The target is a type II toxin-antitoxin system HicB family antitoxin from Eubacteriales, possibly just one domain of it: MQELKVTVEIREENEWFVAVCEEYNLSVKGLTIEDALTELQRKLHEYLEDEQLSVNVSITFMIKMPV

The starting binder is an antibody Fv: VH: QVQLQESGPGLVKPSETLSLTCTVSGGSSSGEYYYWGWIRQPPGKGLEWIGSIYQSGSTRYNPSLKSRVTISVDTSKNQFSLKMNSMTAADTAVYYCARGPIEYIDDDDDDPPPLKEYWGQGTLVTVSS VL: QSALTQPPSVSGAPGQRVAISCTGSSANIGRGPDVHWYQQLPRTAPKLLIYGNSRRASGVPDRFSGSQSGTSASLVITGLQPEDEADYFCQSFDFSLNRFVFGTGTKVTVL

Structure prediction before any mutation:
């Protein structure tokens, strides 16, 4: 089990929330912040856990909100 | 339409610092998340990513170059720059600036927006004693 | 490890089909990261050709197609035309190393 701290900036765009993860060059939208983060977490698990040798990842988001 | 143009010296002496500027002109697209990058190509060889700077000011560098590379942005002038210290003959290449999108994940996969990416024309930098 | 592997060259006569492979690892091509393809005409900057593994950039003819399977991607040109003679590069993001990686490049020659 690897613990991974990921910085995520949350932005509100019209009717959507966008989770921007510059560290992994990804952005994801959702109708709520939770939806966006859930989908981002799913994608990061997809990319990182299937790296051979059954590596499991525990992700902690460090959330940044713009002013 | 976004346009990028590199500027800087075409000749650099060994051990000196390369300084390039990329000037961005044309319309912008708000609501998109993107990065500015520097890429180089030695004559007759492939492309090598040097580094990127994001809208937040965060930078990412190729680990093989990180100790001698600095990328910065001046949003008031619509410019971003590359400084590379300790140049050697192996650094002779065409240097490109580019704007690329942060990869956008959308579960509505029927009609994703077109990916927009822009490149400068490139500038040859020769390192010669 | 620092570059995606492509054949150095491929060739075909006008009208023929050519395919260009791009081989990487699970961290950069596997089941996750999208693969992009660039066309570089002589003495010009690379131009985006295919993005998201298989989607054609604006203005790219139907004869260009991309696909991805396992840790490899492929660019296929059908109905090869003289103007397709160029260098082609694949590109992805390697998120075990958190960096962009390019392929070694393939020269397409039209006979």

The site spans strand residues, including R11, E13, V18, V20 and N25 through K29; loop residues E22, E23, Y24, E49 and D50; and a helical surface including K43 and Y47. Target residues go unprefixed, while H: and L: mark the antibody's heavy and light chains, each numbered sequentially. Every structure and binding outcome here comes from computation, not experiment.

Each variant is compared with the baseline, the best design so far. That is initially the starting antibody, which the modelling cannot place reliably on the target.

Does the variant with L:P33→V and L:F95→L enhance binding?

Prediction: Yes, it enhances binding and becomes the baseline. A definite pose emerges, with L:V33 in CDR-L1 against Y47 and L:L95 in CDR-L3 against Y24 and Y47. These compact hydrophobic side chains plausibly suit the tyrosine rings, though neither swap can be credited alone.

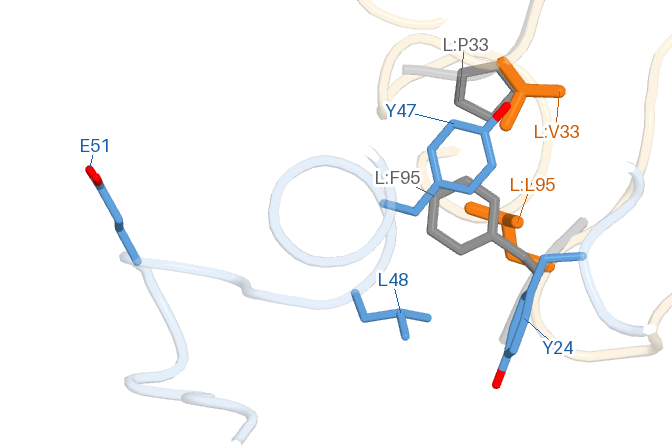
L:P33→V and L:F95→L near Y24 and Y47, with old side chains gray, new ones orange and target residues blue. These views use one predicted model apiece and draw its polar contacts as dashes; the description keeps to bonds found in a majority of the models.

What do L:R31→Q and L:N98→S do to binding?

Prediction: They impair it. L:R31 in CDR-L1 forms a salt bridge with D50, rests on Y47 and hydrogen-bonds to the backbone of Y47 and E49. Neutral glutamine keeps only the Y47 hydrogen bond. Serine preserves L:N98's bond to the E23 backbone, so the arginine's lost contacts are the likelier cause.

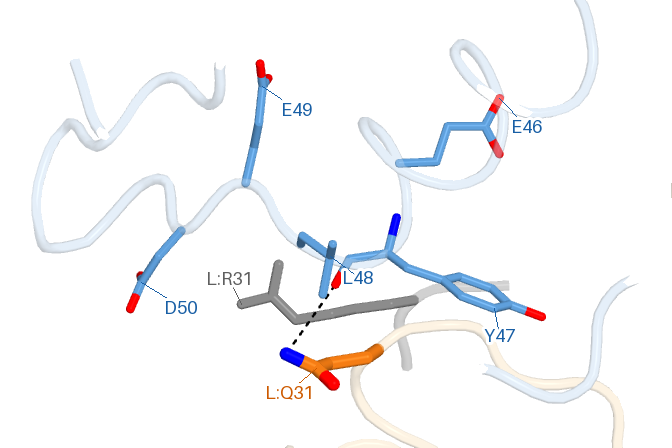
L:R31→Q beside Y47, E49 and D50.

Is it true that H:I105→L and L:L95→D would leave binding unaffected?

Prediction: No, binding would drop sharply, leaving no reliable pose. In the baseline, H:I105 of CDR-H3 pairs its backbone with S27 and leans on V28. Leucine branches differently and may fit less well, while aspartate brings a charge to a hydrophobic contact with Y24 and Y47. Either could be responsible.

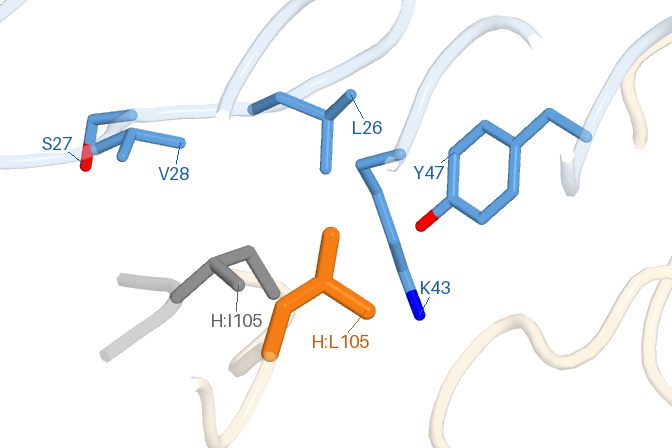
H:I105→L overlaid on the baseline pose, near S27 and V28.

Do L:G32→K and L:L95→N make the association less stable?

Prediction: Yes, much less stable, and the pose becomes uncertain. L:G32 only grazes K43, E46 and Y47, where a long lysine could crowd the helix or repel K43. Asparagine is another polar replacement for L:L95, which hints that the tyrosines prefer a nonpolar neighbor.

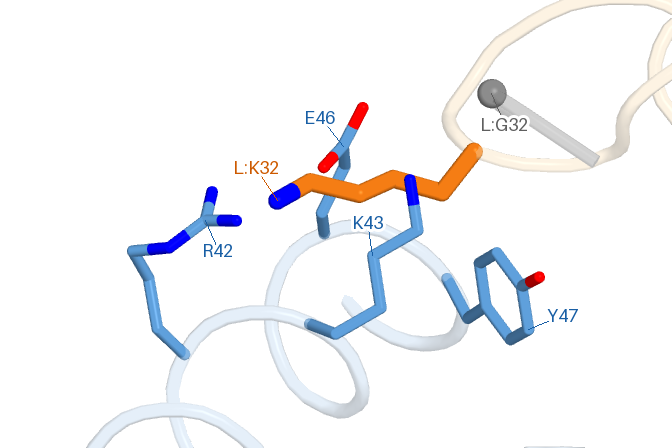
L:G32→K overlaid on the baseline pose, near K43, E46 and Y47.

Would H:S56→A and H:Y104→D help or hurt the interaction?

Prediction: Hurt, badly, with no dependable pose remaining. Alanine lacks the hydroxyl that H:S56 in CDR-H2 offers E22. Aspartate could attract K29 in principle, but it is much shorter than the tyrosine that lies against that lysine. Both losses may contribute.

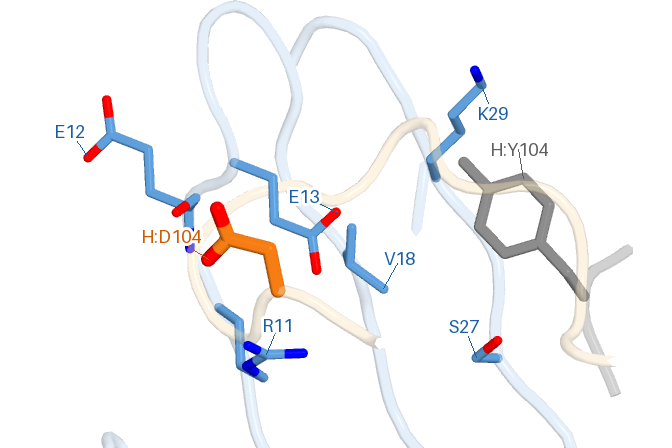
H:Y104→D overlaid on the baseline pose, near E13 and K29.

Does the variant with H:G31→Y and H:E32→S enhance binding?

Prediction: No, it reduces binding, and placement becomes unreliable. Both original CDR-H1 residues merely brush E13, so their contacts explain little. Replacing flexible glycine with bulky tyrosine might disturb the loop.

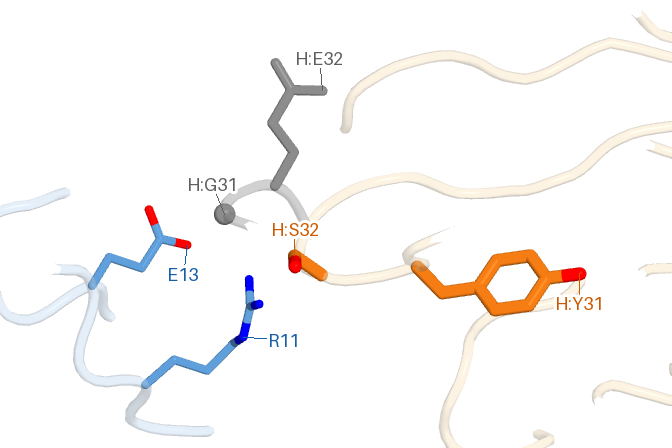
H:G31→Y and H:E32→S overlaid on the baseline pose, near R11 and E13.

What do H:E103→D and L:R99→A do to binding?

Prediction: They enhance it, and both enter the baseline. The shorter acid in CDR-H3 retains the backbone hydrogen bonds to S27, and position L:99 has no lasting target contact before or after. Elsewhere, H:Y54 and H:Q55 gain hydrogen bonds to N25 and R11, and H:E32 settles against E13, while contacts with E22, E23 and Y24 are lost. The benefit seems indirect.

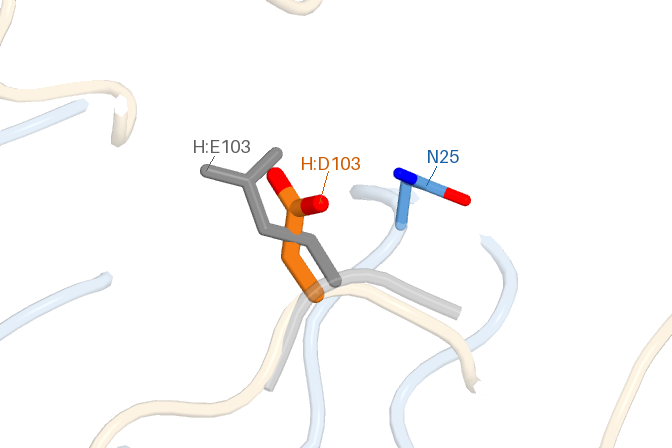
H:E103→D beside N25.

Is it true that H:Y104→R and H:D107→N would leave binding unaffected?

Prediction: Yes, essentially unaffected, so the baseline stands. Arginine lies against K29 as tyrosine does, but brings like charges together. Asparagine skims K29 and D35, where aspartate has no steady contact. H:P112 gains contact with K29 and H:I102 loses S27, so gains and losses may cancel.

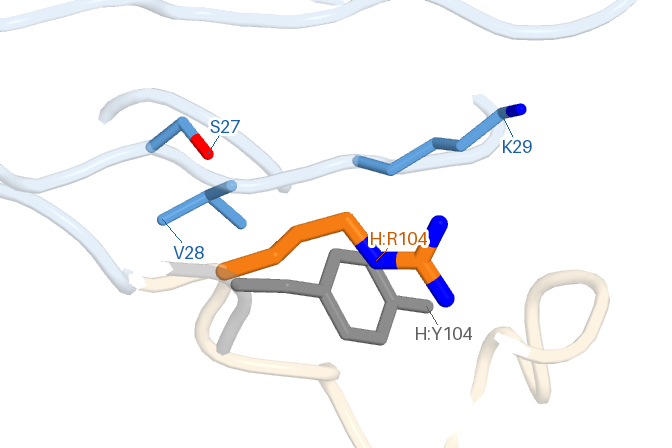
H:Y104→R near S27, V28 and K29.

Do H:Y104→N and L:R31→Q make the association less stable?

Prediction: Yes, far less stable, with no trustworthy pose. Glutamine again removes the charge that pairs with D50, and asparagine offers K29 much less surface than tyrosine. The steeper fall than in the earlier glutamine variant suggests that shortening H:104 matters, although the baselines differ.

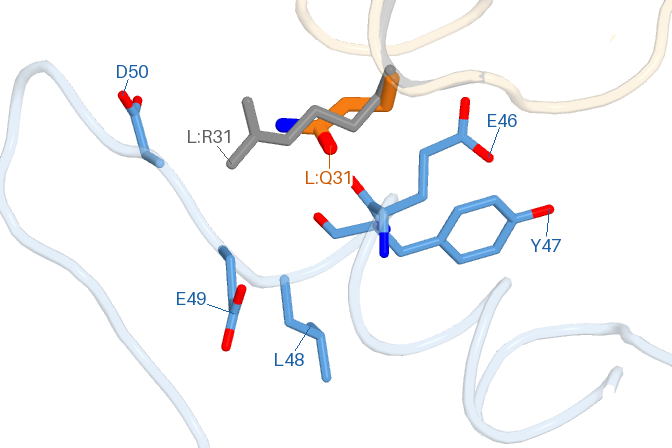
L:R31→Q overlaid on the baseline pose, near Y47 and D50.

Would H:Y33→I and L:N98→K help or hurt the interaction?

Prediction: Help, and this variant becomes the baseline. Isoleucine in CDR-H1 gives up tyrosine's hydrogen bond to E22, but keeps R11 and V20 and adds hydrophobic V18. Where asparagine only grazes E23, lysine forms a salt bridge with it and lies along Y24. H:S58 and H:R60 also engage this acidic loop, apparently outweighing the loss of the contacts recently gained by H:E32, H:Y54 and H:Q55.

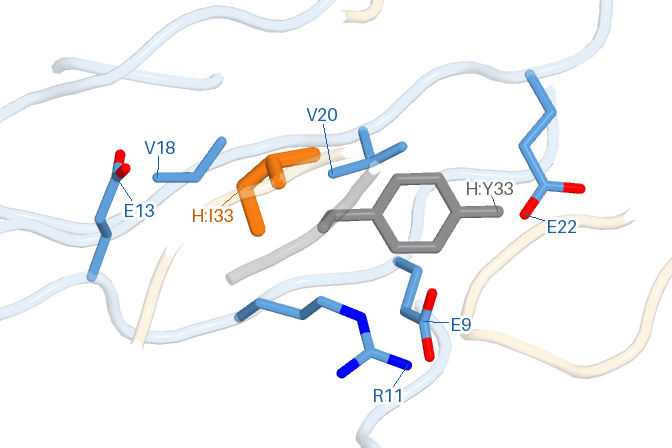
H:Y33→I near R11, V18, V20 and E22.

Does the variant with H:Y104→I and L:K98→N enhance binding?

Prediction: No, it greatly reduces binding. Isoleucine loses K29 and scarcely reaches S27. Asparagine trades the salt bridge and the Y24 contact for a hydrogen bond to the E23 backbone, and H:R60 leaves E22. Lost reach and lost charge probably both count.

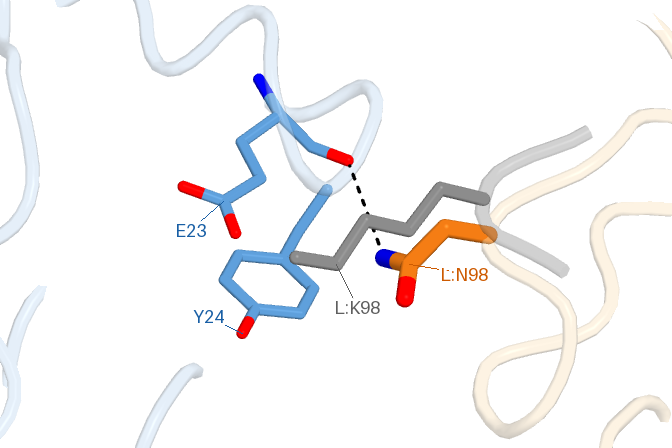
L:K98→N beside E23 and Y24.

What do H:Y104→R and L:D34→Y do to binding?

Prediction: They enhance it, and both join the baseline. This time arginine leaves K29, stretches across V18, S27 and V28, hydrogen-bonds to S27 and forms a salt bridge with E13. L:D34 in CDR-L1 only brushes Y47, and its replacement makes no steady contact. Arginine looks like the main contributor, but its earlier neutral showing suggests that its value depends on the surrounding residues.

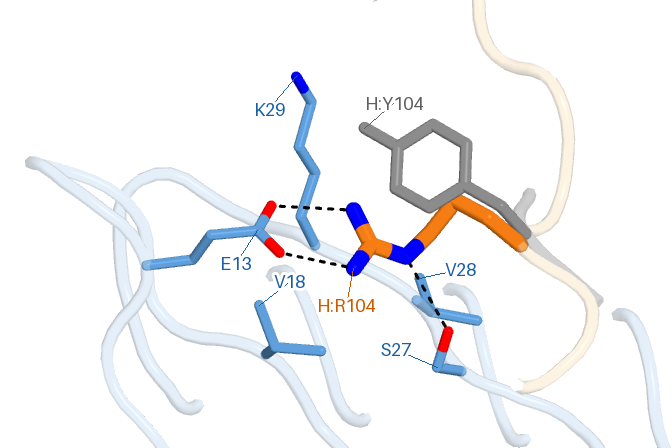
H:Y104→R near E13, V18, S27 and V28.

Is it true that H:Y54→R and H:R104→W would leave binding unaffected?

Prediction: No, binding would drop. Tryptophan still covers V18, S27 and V28, but loses the E13 salt bridge and the S27 hydrogen bond. H:R54 in CDR-H2 keeps tyrosine's E22 contact and adds a bond to N25, while H:I33 loses R11 and H:R60 loses E22. Bulk alone seems not to replace the charge at H:104.

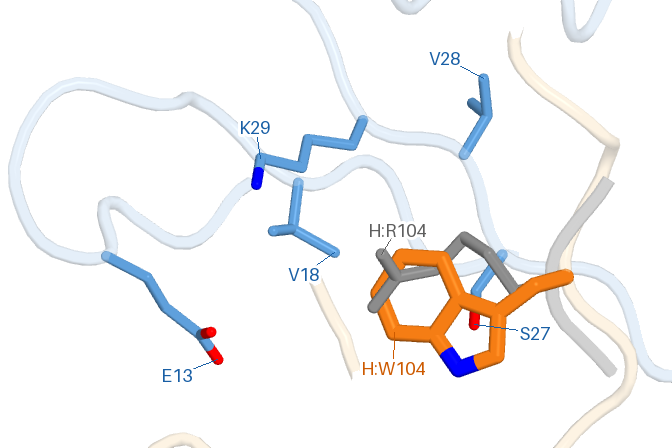
H:R104→W near E13, V18 and S27.

Do H:D107→T and L:R31→S make the association less stable?

Prediction: No, stability is about the same, and the baseline stays. Serine gives up D50 and E49 but rests on Y47 and bonds to its backbone. Threonine meets E39, whereas aspartate only skims K29. L:L95 also gains Y24 as H:R104 loses V28. The D50 salt bridge thus appears dispensable here, perhaps because the new contacts compensate.

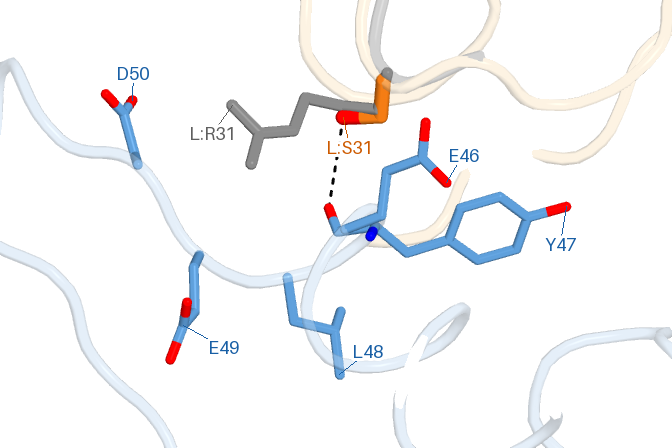
L:R31→S beside Y47, E49 and D50.

Would H:I102→V and L:K98→D help or hurt the interaction?

Prediction: Hurt, severely, and no clear pose survives. Valine trims a CDR-H3 side chain that sits against N25 and L26. Aspartate replaces the positive partner of E23 with a negative charge. Repulsion is the more obvious suspect, but the swaps are not tested apart.

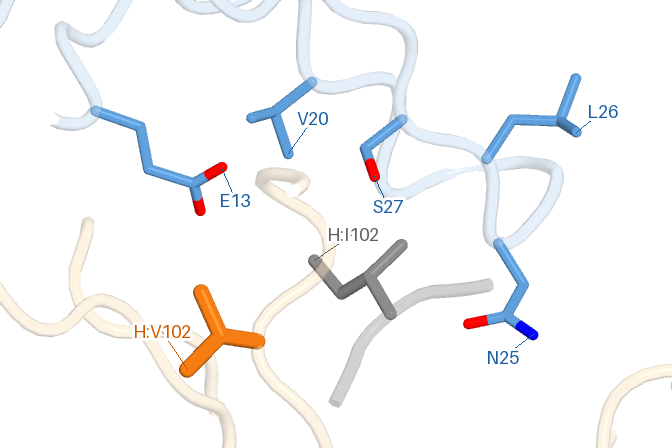
H:I102→V overlaid on the baseline pose, near N25 and L26.

Does the variant with H:I33→Y and L:F93→Y enhance binding?

Prediction: No, binding falls steeply, and the pose is uncertain. Tyrosine returns to isoleucine's place against R11, V18 and V20, while a hydroxyl is added to the CDR-L3 ring that meets Y24 and N25. Earlier baselines accommodate H:Y33, so either that space has changed or the hydroxyl at L:93 fits poorly.

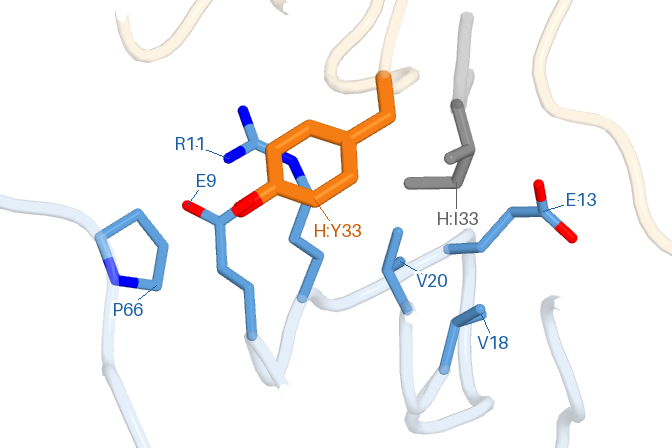
H:I33→Y overlaid on the baseline pose, near R11, V18 and V20.

The best design overall carries H:Y33→I, H:E103→D, H:Y104→R, L:P33→V, L:D34→Y, L:F95→L, L:N98→K and L:R99→A. It has a confidently modelled interface and is predicted to bind far better than the start.

Its sequence is: VH: QVQLQESGPGLVKPSETLSLTCTVSGGSSSGEIYYWGWIRQPPGKGLEWIGSIYQSGSTRYNPSLKSRVTISVDTSKNQFSLKMNSMTAADTAVYYCARGPIDRIDDDDDDPPPLKEYWGQGTLVTVSS VL: QSALTQPPSVSGAPGQRVAISCTGSSANIGRGVYVHWYQQLPRTAPKLLIYGNSRRASGVPDRFSGSQSGTSASLVITGLQPEDEADYFCQSFDLSLKAFVFGTGTKVTVL

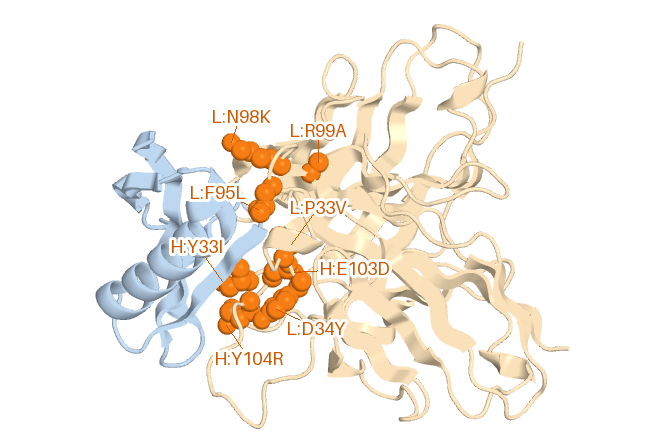
The final complex, with the target pale blue, the binder pale orange and side chains that differ from the start as orange spheres.

So what does this target want from a binder? The predictions favor a CDR-H3 that pairs its backbone with S27 through H:D103 and H:I105, with isoleucines at H:102 and H:105 covering L26 and its neighbors. They favor nonpolar side chains at H:33 for V18 and V20, and at L:33, L:93 and L:95 for Y47 and Y24. The acidic residues suit long positive partners, H:R104 for E13 and L:K98 for E23, supported by the hydroxyls of H:S56 and H:S58 at E22. L:R31 pairs with D50, but looks more negotiable.

With the caution that every swap comes paired with another, the predictions argue against polar residues at L:95, shorter side chains at H:104, an acid at L:98 and bulk in place of the glycines at H:31 and L:32.